# Mutating an antibody Fv against fast-type myosin-binding protein C

The target is human fast-type myosin-binding protein C.

Target sequence: GSSGSSGPVLIVTPLEDQQVFVGDRVEMAVEVSEEGAQVMWMKNGVELTREDSFKARYRFKKDGKRHILIFSDVVQEDRGRYQVITNGGQCEAELIVEEKQ

Starting Fv, numbered sequentially along each chain: VH: EVQLQQSGTVLARPGASVKMSCKASGYTFTTYFIHWVKQRPGQGLEWIGTILSIFGYISYNQKFKGKAKLTAVTSASTAYMEVSSLTNEDSAVYYCTRERPRGFTGFEYWGQGTSVTVSS VL: DVLMTQTPLSLPVSLGDQASISCRSSQSLLYSKGYNFLEWYLQKPGQSPKLLIYKVSNRASGVPDRFSGSGSGTDFTLKISRVEAEDLGVYYCFQVSKGYTFGGGTKLEIK

This is the structural model for those sequences.
Amino acid sequence: GSSGSSGPVLIVTPLEDQQVFVGDRVEMAVEVSEEGAQVMWMKNGVELTREDSFKARYRFKKDGKRHILIFSDVVQEDRGRYQVITNGGQCEAELIVEEKQ
Amino acid sequence: EVQLQQSGTVLARPGASVKMSCKASGYTFTTYFIHWVKQRPGQGLEWIGTILSIFGYISYNQKFKGKAKLTAVTSASTAYMEVSSLTNEDSAVYYCTRERPRGFTGFEYWGQGTSVTVSS
Amino acid sequence: DVLMTQTPLSLPVSLGDQASISCRSSQSLLYSKGYNFLEWYLQKPGQSPKLLIYKVSNRASGVPDRFSGSGSGTDFTLKISRVEAEDLGVYYCFQVSKGYTFGGGTKLEIK
Repeated sequence: GSSGSSGPVLIVTPLEDQQVFVGDRVEMAVEVSEEGAQVMWMKNGVELTREDSFKARYRFKKDGKRHILIFSDVVQEDRGRYQVITNGGQCEAELIVEEKQ
Repeated sequence: EVQLQQSGTVLARPGASVKMSCKASGYTFTTYFIHWVKQRPGQGLEWIGTILSIFGYISYNQKFKGKAKLTAVTSASTAYMEVSSLTNEDSAVYYCTRERPRGFTGFEYWGQGTSVTVSS
Repeated sequence: DVLMTQTPLSLPVSLGDQASISCRSSQSLLYSKGYNFLEWYLQKPGQSPKLLIYKVSNRASGVPDRFSGSGSGTDFTLKISRVEAEDLGVYYCFQVSKGYTFGGGTKLEIK
């Protein structure tokens, strides 16, 4: 790393809780202090990746300083606690998924 | 409820080392930074360093590199700090602390402190 | 390295007084778009520090509205509109924009 004179990558706009219905399109977004930053996404303490045997139920999008996790068609199994982690901070929020009555 | 429970008071001799603990409860230990802060008697606060155990990420204040060593045991939800080659200048209360849950920095949760006294 | 200088070092007050504590950084703490990551802590005698203010002006949970923070760049202020006995102790500013640095502290004490 650097000589330690630069600050960490901070979270400027954190995740927010969302309450949605099955089938909704969901975006979860954060903004960080630096462009090109690396972030880790977690669900219930487990890292989310777009590879492996995971289904492509979600996509990642990076737009400048914004990092976005996208579900095109959310299901009950997508509910949970989501976190974004950087080398300078973290934030968390709940995704609550309901069925239509 | 988030709690940080630190190990007890240490009386040590110059030249020795001390390893103190900070046991966390009430949250997912691995995904939050634990920071360490030093306070000598009658003096101010100094940031020592931080650890994020999920990545093994550790960052030190340059002043404390080689003096302090941060580690963690995730299965025990416990962070450790070892202070080596003790001198009278290392006599202090040492705090562990954790950041706020919803983002933005801020040390919202503090341990009770571990008092270390180095006697000649 | 960013140095944080607090003034005054000691601030004697009567209960009910307004108090103002200054914190100055050796470098601007301003990120693009106006972000400043500066915090204020209170340490009462015999206790761990307690977060009062984060991100310059946001009160932490449970902190009374008589506490307010302001400032930008290099100059920051903590104000207490009416000092109560429970407010006595040492106040520290803390920057996280460029590393991690505490100010030297300001002791709020009875005249």

All structures and outcomes here are computed predictions, and none has been confirmed by experiment.

## Step 1: heavy-chain Leu52 to Val and Gly103 to Lys, light-chain Ser32 to Ile

These mutations together are predicted to diminish binding, so the starting design remains the incumbent. The original residues only graze the target: Leu52 at target Ile85 and Thr86, Gly103 at target Gln90 and Cys91, and Ser32 at target Lys65. The variant cannot be placed reliably, and such light contacts do not reveal which mutation is responsible.

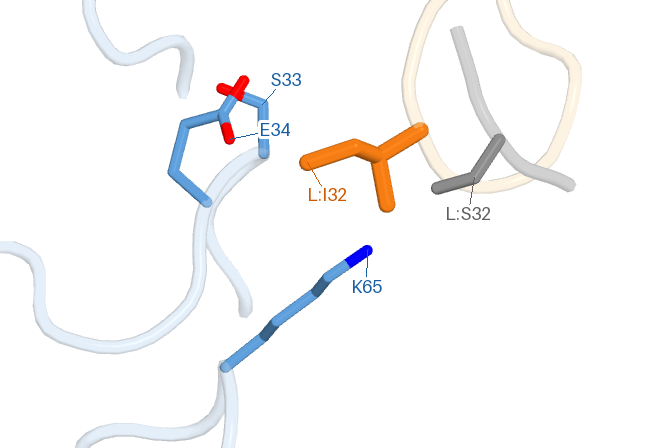
Light-chain Ser32 to Ile is overlaid on the earlier pose, with the old side chain gray, the new one orange, and target Ser33, Glu34 and Lys65 blue. These views use one predicted model apiece and draw its polar contacts as dashes; some don't hold up in repeat predictions, and the text doesn't count them.

## Step 2: heavy-chain Pro101 to Ala

Alanine is predicted to improve binding and is carried forward. Like proline, it hydrogen-bonds through its backbone to target Gln90, but it also packs against target Glu92 and forms a backbone-to-backbone hydrogen bond with it. Proline has no amide hydrogen to donate, so restoring one probably lets CDR-H3 pair with this target strand.

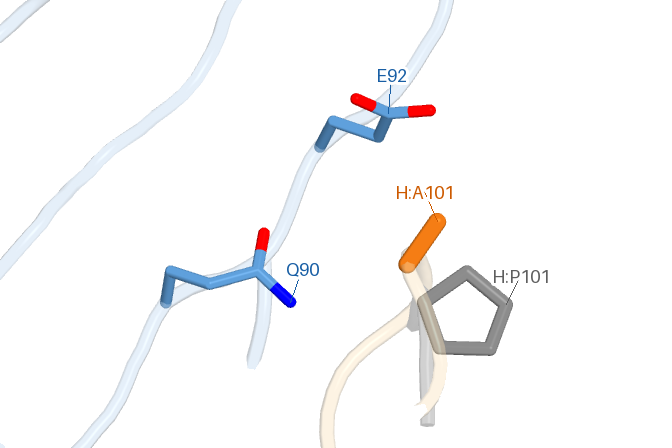
Heavy-chain Pro101 to Ala is shown beside target Gln90 and Glu92.

## Step 3: heavy-chain Tyr57 to Pro

Proline at this CDR-H2 position comes out far behind in the prediction and is dropped. The tyrosine rests against Asn87 in a target loop, whereas the variant has no dependable pose. Proline's constrained backbone may distort the segment that carries heavy-chain Ile54 and Phe55.

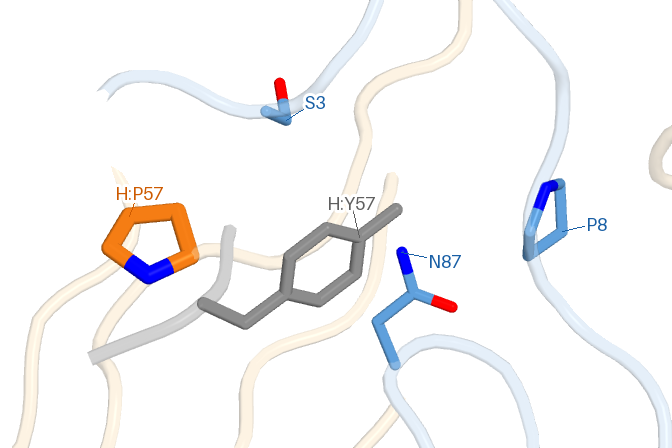
Heavy-chain Tyr57 to Pro is laid onto the earlier pose near target Ser3, Pro8 and Asn87.

## Step 4: heavy-chain Tyr57 to Thr

Threonine is computed to be favorable and joins Ala101 in the incumbent. It merely brushes target Asn87, where tyrosine packed, and light-chain Phe37 loses its packing against target Leu10. The contacts do not explain the gain. One possibility is that threonine, which suits extended backbones, supports a local shape that proline disrupts.

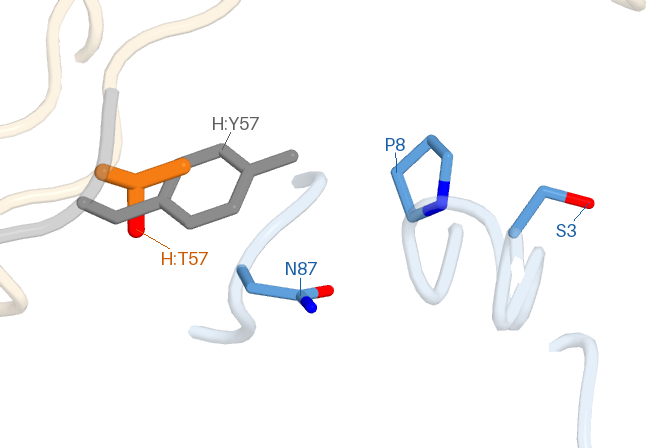
Heavy-chain Tyr57 to Thr appears with target Ser3, Pro8 and Asn87.

## Step 5: light-chain Tyr31 to Lys

This CDR-L1 mutation is predicted to impair binding and is set aside. Tyrosine lies against target Leu10 and Val12, while lysine only skims target Leu10, Ser33 and Glu34. Heavy-chain Thr31 also loses its backbone hydrogen bond to target Gln83, and new packing by heavy-chain Ile54 and light-chain Phe37 does not compensate. A ring probably covers this nonpolar patch better than a flexible, charged chain.

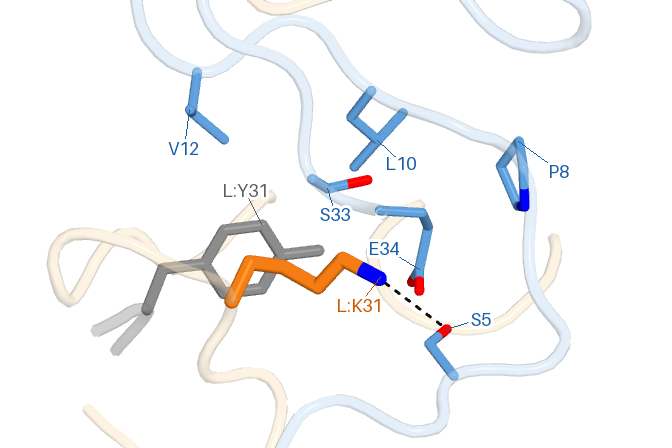
Light-chain Tyr31 to Lys is shown with target Leu10, Val12, Ser33 and Glu34.

## Step 6: heavy-chain Phe33 to Val and Ala101 to Ile, light-chain Ser97 to His

The combination is predicted to be very harmful, and the incumbent stands. Beforehand, Phe33 covers target Asn87, Gly88 and Gly89, Ala101 pairs with target Glu92, and Ser97 grazes target Leu10. No reliable pose emerges afterward. Glycines expose backbone on which a flat ring can lie, so valine may fit poorly, though its effect is not isolated.

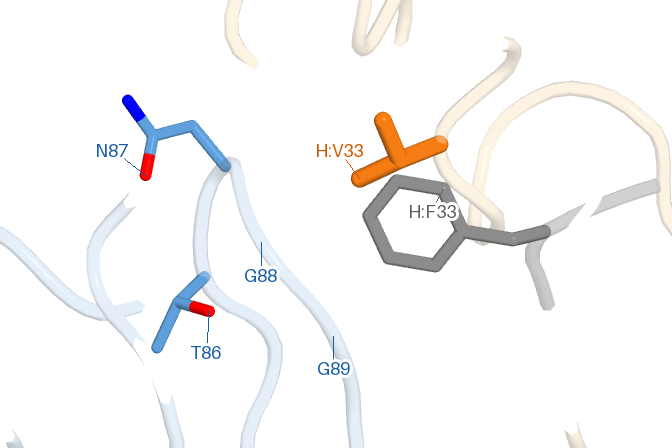
Heavy-chain Phe33 to Val is drawn beside target Thr86, Asn87, Gly88 and Gly89.

## Step 7: light-chain Tyr35 to Ile

Isoleucine comes out behind in the prediction, so tyrosine stays in CDR-L1. Both pack against target Val12. The variant even adds packing elsewhere: heavy-chain Ile54 on target Met42, heavy-chain Phe104 on target Val12, and light-chain Phe37 on target Leu10. These contacts leave the decline unexplained.

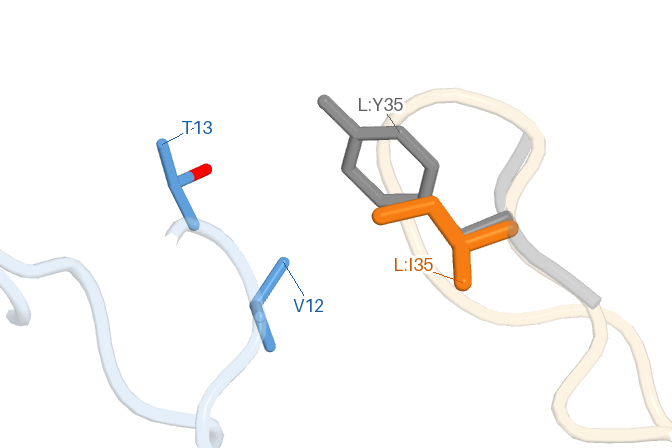
Light-chain Tyr35 to Ile appears next to target Val12 and Thr13.

## Step 8: heavy-chain Phe55 to Asn and Ala101 to Lys, light-chain Ser97 to Trp

This set is computed to be strongly unfavorable and is discarded. In the incumbent, Phe55 sits against target Met40, Ile85 and Thr86, Ala101 bonds to target Glu92, and Ser97 scarcely reaches target Leu10. The variant's placement is uncertain. Polar asparagine may suit the largely hydrophobic patch poorly, or either larger side chain may crowd the interface.

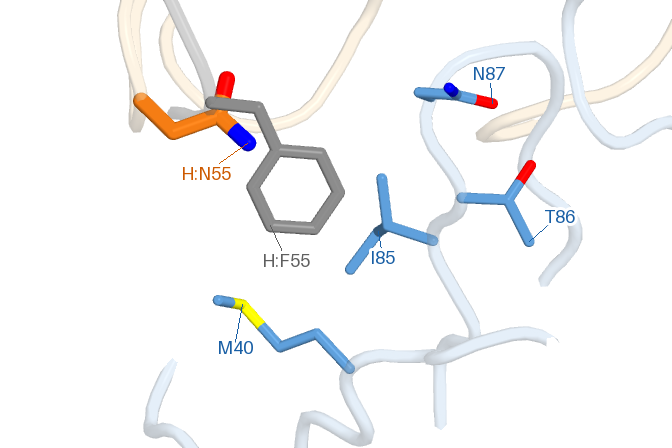
Heavy-chain Phe55 to Asn is overlaid on the earlier pose with target Met40, Ile85 and Thr86.

## Step 9: heavy-chain Thr31 to Ser, Ala101 to Ile and Gly103 to Leu

Together these are predicted to diminish binding sharply, and none is kept. Thr31 hydrogen-bonds to target Gln83 and packs against target Ile85, while Ala101 and Gly103 lie along the target strand from Gln90 to Glu92. Serine gives up a methyl group, and isoleucine and leucine add bulk beside that strand. Without a trustworthy pose, either explanation remains conjecture.

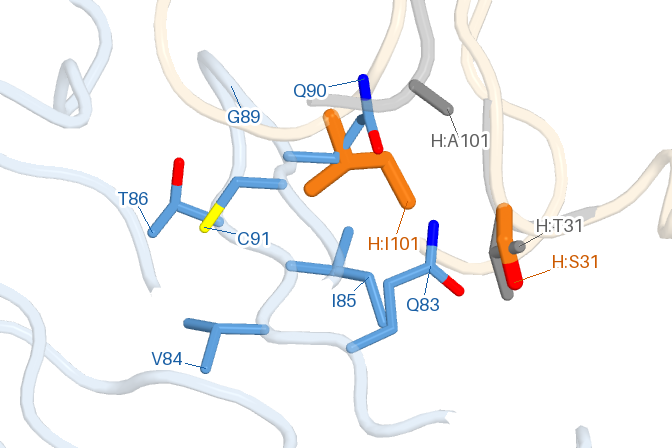
Heavy-chain Ala101 to Ile and Thr31 to Ser are laid onto the earlier pose near target Gln83, Ile85 and Gln90.

## Step 10: heavy-chain Phe33 to Met, Phe55 to Asp and Arg102 to Gly

The variant falls far behind the incumbent in the prediction and is dropped. It lacks a convincing pose, having given up the rings that cover target Asn87 to Gly89 and target Met40 and Ile85, along with Arg102's salt bridge to target Asp17. Any of these losses could matter, as could the cost of burying aspartate against nonpolar residues.

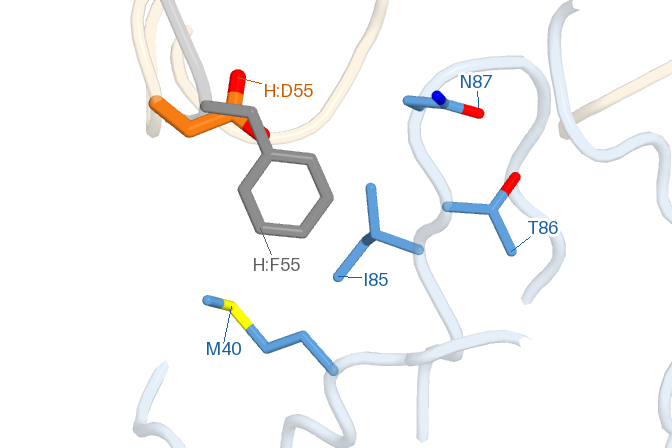
Heavy-chain Phe55 to Asp is superimposed on the earlier pose beside target Met40, Ile85 and Thr86.

## Step 11: heavy-chain Ile54 to Phe and Phe55 to Val, light-chain Tyr31 to Lys

These mutations are predicted to impair binding severely, leaving the incumbent unchanged. Ile54 and Phe55 share target Met40, and Tyr31 covers target Leu10 and Val12; their replacements cannot be positioned with confidence. The lysine is already unfavorable alone, and the larger drop suggests that redistributing bulk in CDR-H2 adds a cost.

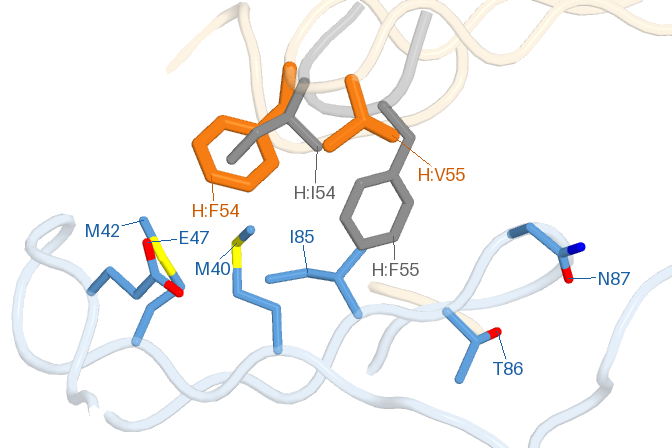
Heavy-chain Ile54 to Phe and Phe55 to Val are overlaid on the earlier pose near target Met40, Met42 and Ile85.

## Step 12: heavy-chain Phe55 to Leu and Phe104 to Tyr, light-chain Val56 to Ala

This trio is predicted to boost binding, and all three enter the incumbent. Leu55 retains phenylalanine's packing against target Met40, Ile85 and Thr86, and Tyr104 likewise stays on target Pro14. Light-chain position 56 makes no consistent contact either way. Heavy-chain Ile54 gains packing on target Ile85, while light-chain Tyr31 loses it on target Leu10. Leucine may let its neighbor settle closer, but no single mutation can be credited.

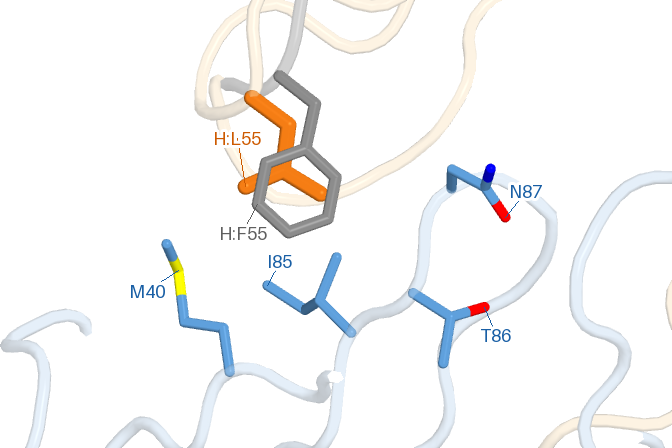
Heavy-chain Phe55 to Leu is shown with target Met40, Ile85, Thr86 and Asn87.

## Step 13: heavy-chain Glu99 to Gly, Ala101 to Gly and Arg102 to Ser

Trimming these CDR-H3 side chains is computed to be highly unfavorable and is not adopted. Gly99 loses a faint contact with target Gln90, and Gly101 keeps the backbone bond to target Glu92 but not the packing. Ser102 trades the salt bridge to target Asp17 for glancing contacts. Heavy-chain Tyr104 also stops packing on target Pro14. A new backbone bond between heavy-chain Gly103 and target Gln90 apparently cannot offset these losses.

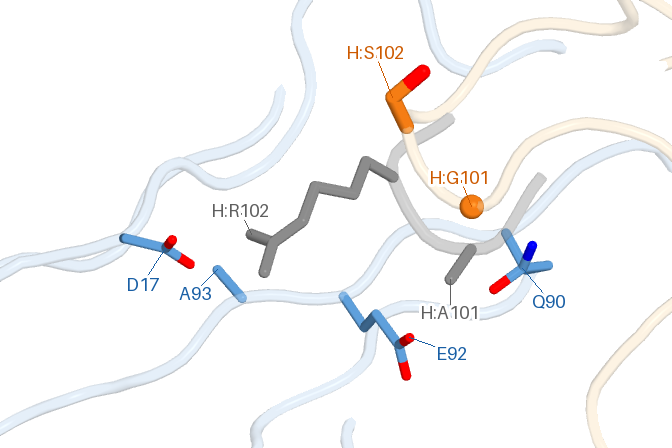
Heavy-chain Arg102 to Ser and Ala101 to Gly appear with target Asp17, Gln90 and Glu92.

## Step 14: heavy-chain Thr28 to Glu, Glu99 to Gln and Ala101 to Tyr

The prediction puts this variant far behind, so the incumbent holds. Glu28 loses threonine's light touch on target Arg81, while Gln99 gains a hydrogen bond to the backbone of target Gln90. Tyr101 hydrogen-bonds to target Gln90 and Glu92 but lacks alanine's backbone pairing with the latter. Heavy-chain Thr31 picks up packing on target Met42, and heavy-chain Leu55 loses it on target Thr86. The missing pairing is a plausible cause, though not an isolated one.

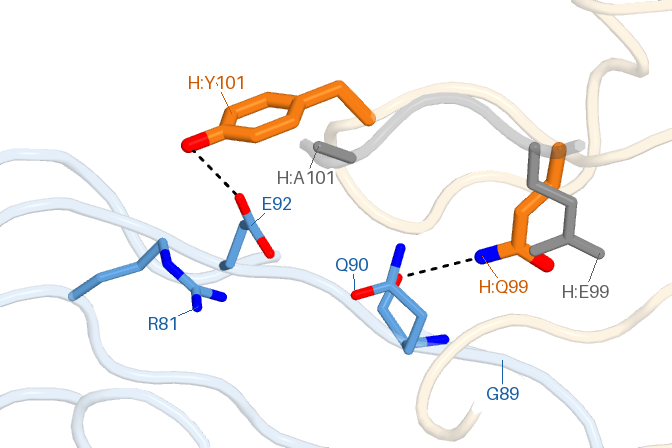
Heavy-chain Ala101 to Tyr and Glu99 to Gln are drawn with target Arg81, Gln90 and Glu92.

## Step 15: heavy-chain Ile54 to Ala

Alanine here is predicted to be harmful, and isoleucine is retained. Isoleucine packs against target Met40, Met42 and Ile85, whereas alanine hardly reaches Met40 and Ile85. A methyl group is probably too short to cover this hydrophobic surface.

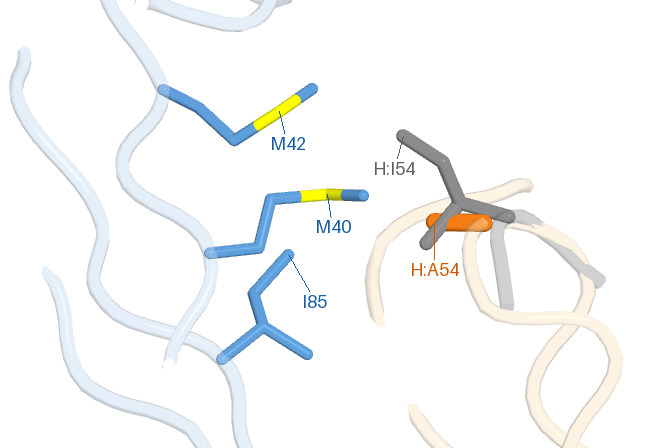
Heavy-chain Ile54 to Ala is shown beside target Met40, Met42 and Ile85.

## The resulting design

The best design carries heavy-chain Phe55 to Leu, Tyr57 to Thr, Pro101 to Ala and Phe104 to Tyr, plus light-chain Val56 to Ala. It comes out far ahead of the start in the prediction, with a confidently modelled interface.

Final sequence: VH: EVQLQQSGTVLARPGASVKMSCKASGYTFTTYFIHWVKQRPGQGLEWIGTILSILGTISYNQKFKGKAKLTAVTSASTAYMEVSSLTNEDSAVYYCTRERARGYTGFEYWGQGTSVTVSS VL: DVLMTQTPLSLPVSLGDQASISCRSSQSLLYSKGYNFLEWYLQKPGQSPKLLIYKASNRASGVPDRFSGSGSGTDFTLKISRVEAEDLGVYYCFQVSKGYTFGGGTKLEIK

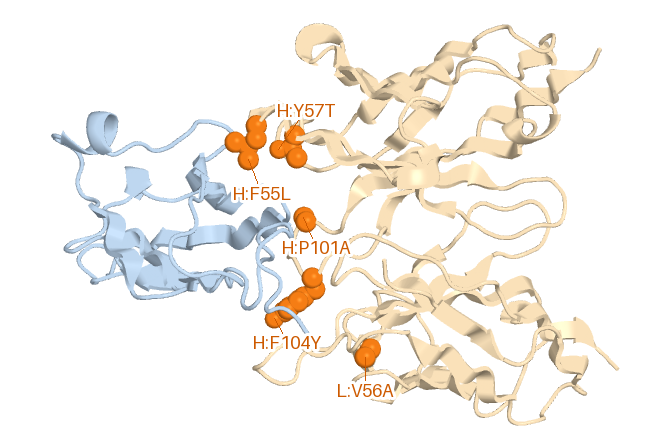
The final complex shows the target in pale blue and the binder in pale orange, with mutated side chains as orange spheres.

## What this target wants from a binder

In the heavy chain, the predictions favor alanine at 101, small and able to pair its backbone with target Glu92, and substantial aliphatic side chains at 54 and 55 over target Met40 and Ile85. Threonine is preferred at 57. The best model also places heavy-chain Thr31 on target Gln83, Tyr32 and Arg100 on target Gln90, Phe33 over target Asn87 to Gly89, Arg102 at target Asp17 and Tyr104 on target Pro14, although none of these is tested alone.

In the light chain, the predictions favor tyrosines at 31 and 35 against target Val12. Alongside them, Lys33 forms a salt bridge with target Glu31 and Phe37 rests on target Leu10.

They disfavor proline at heavy-chain 57 or 101, alanine at heavy-chain 54, lysine at light-chain 31 and isoleucine at light-chain 35. Bulk at heavy-chain 101, polar residues at heavy-chain 55, and loss of heavy-chain Phe33 or Arg102 also look risky, though that evidence comes only from combined mutations.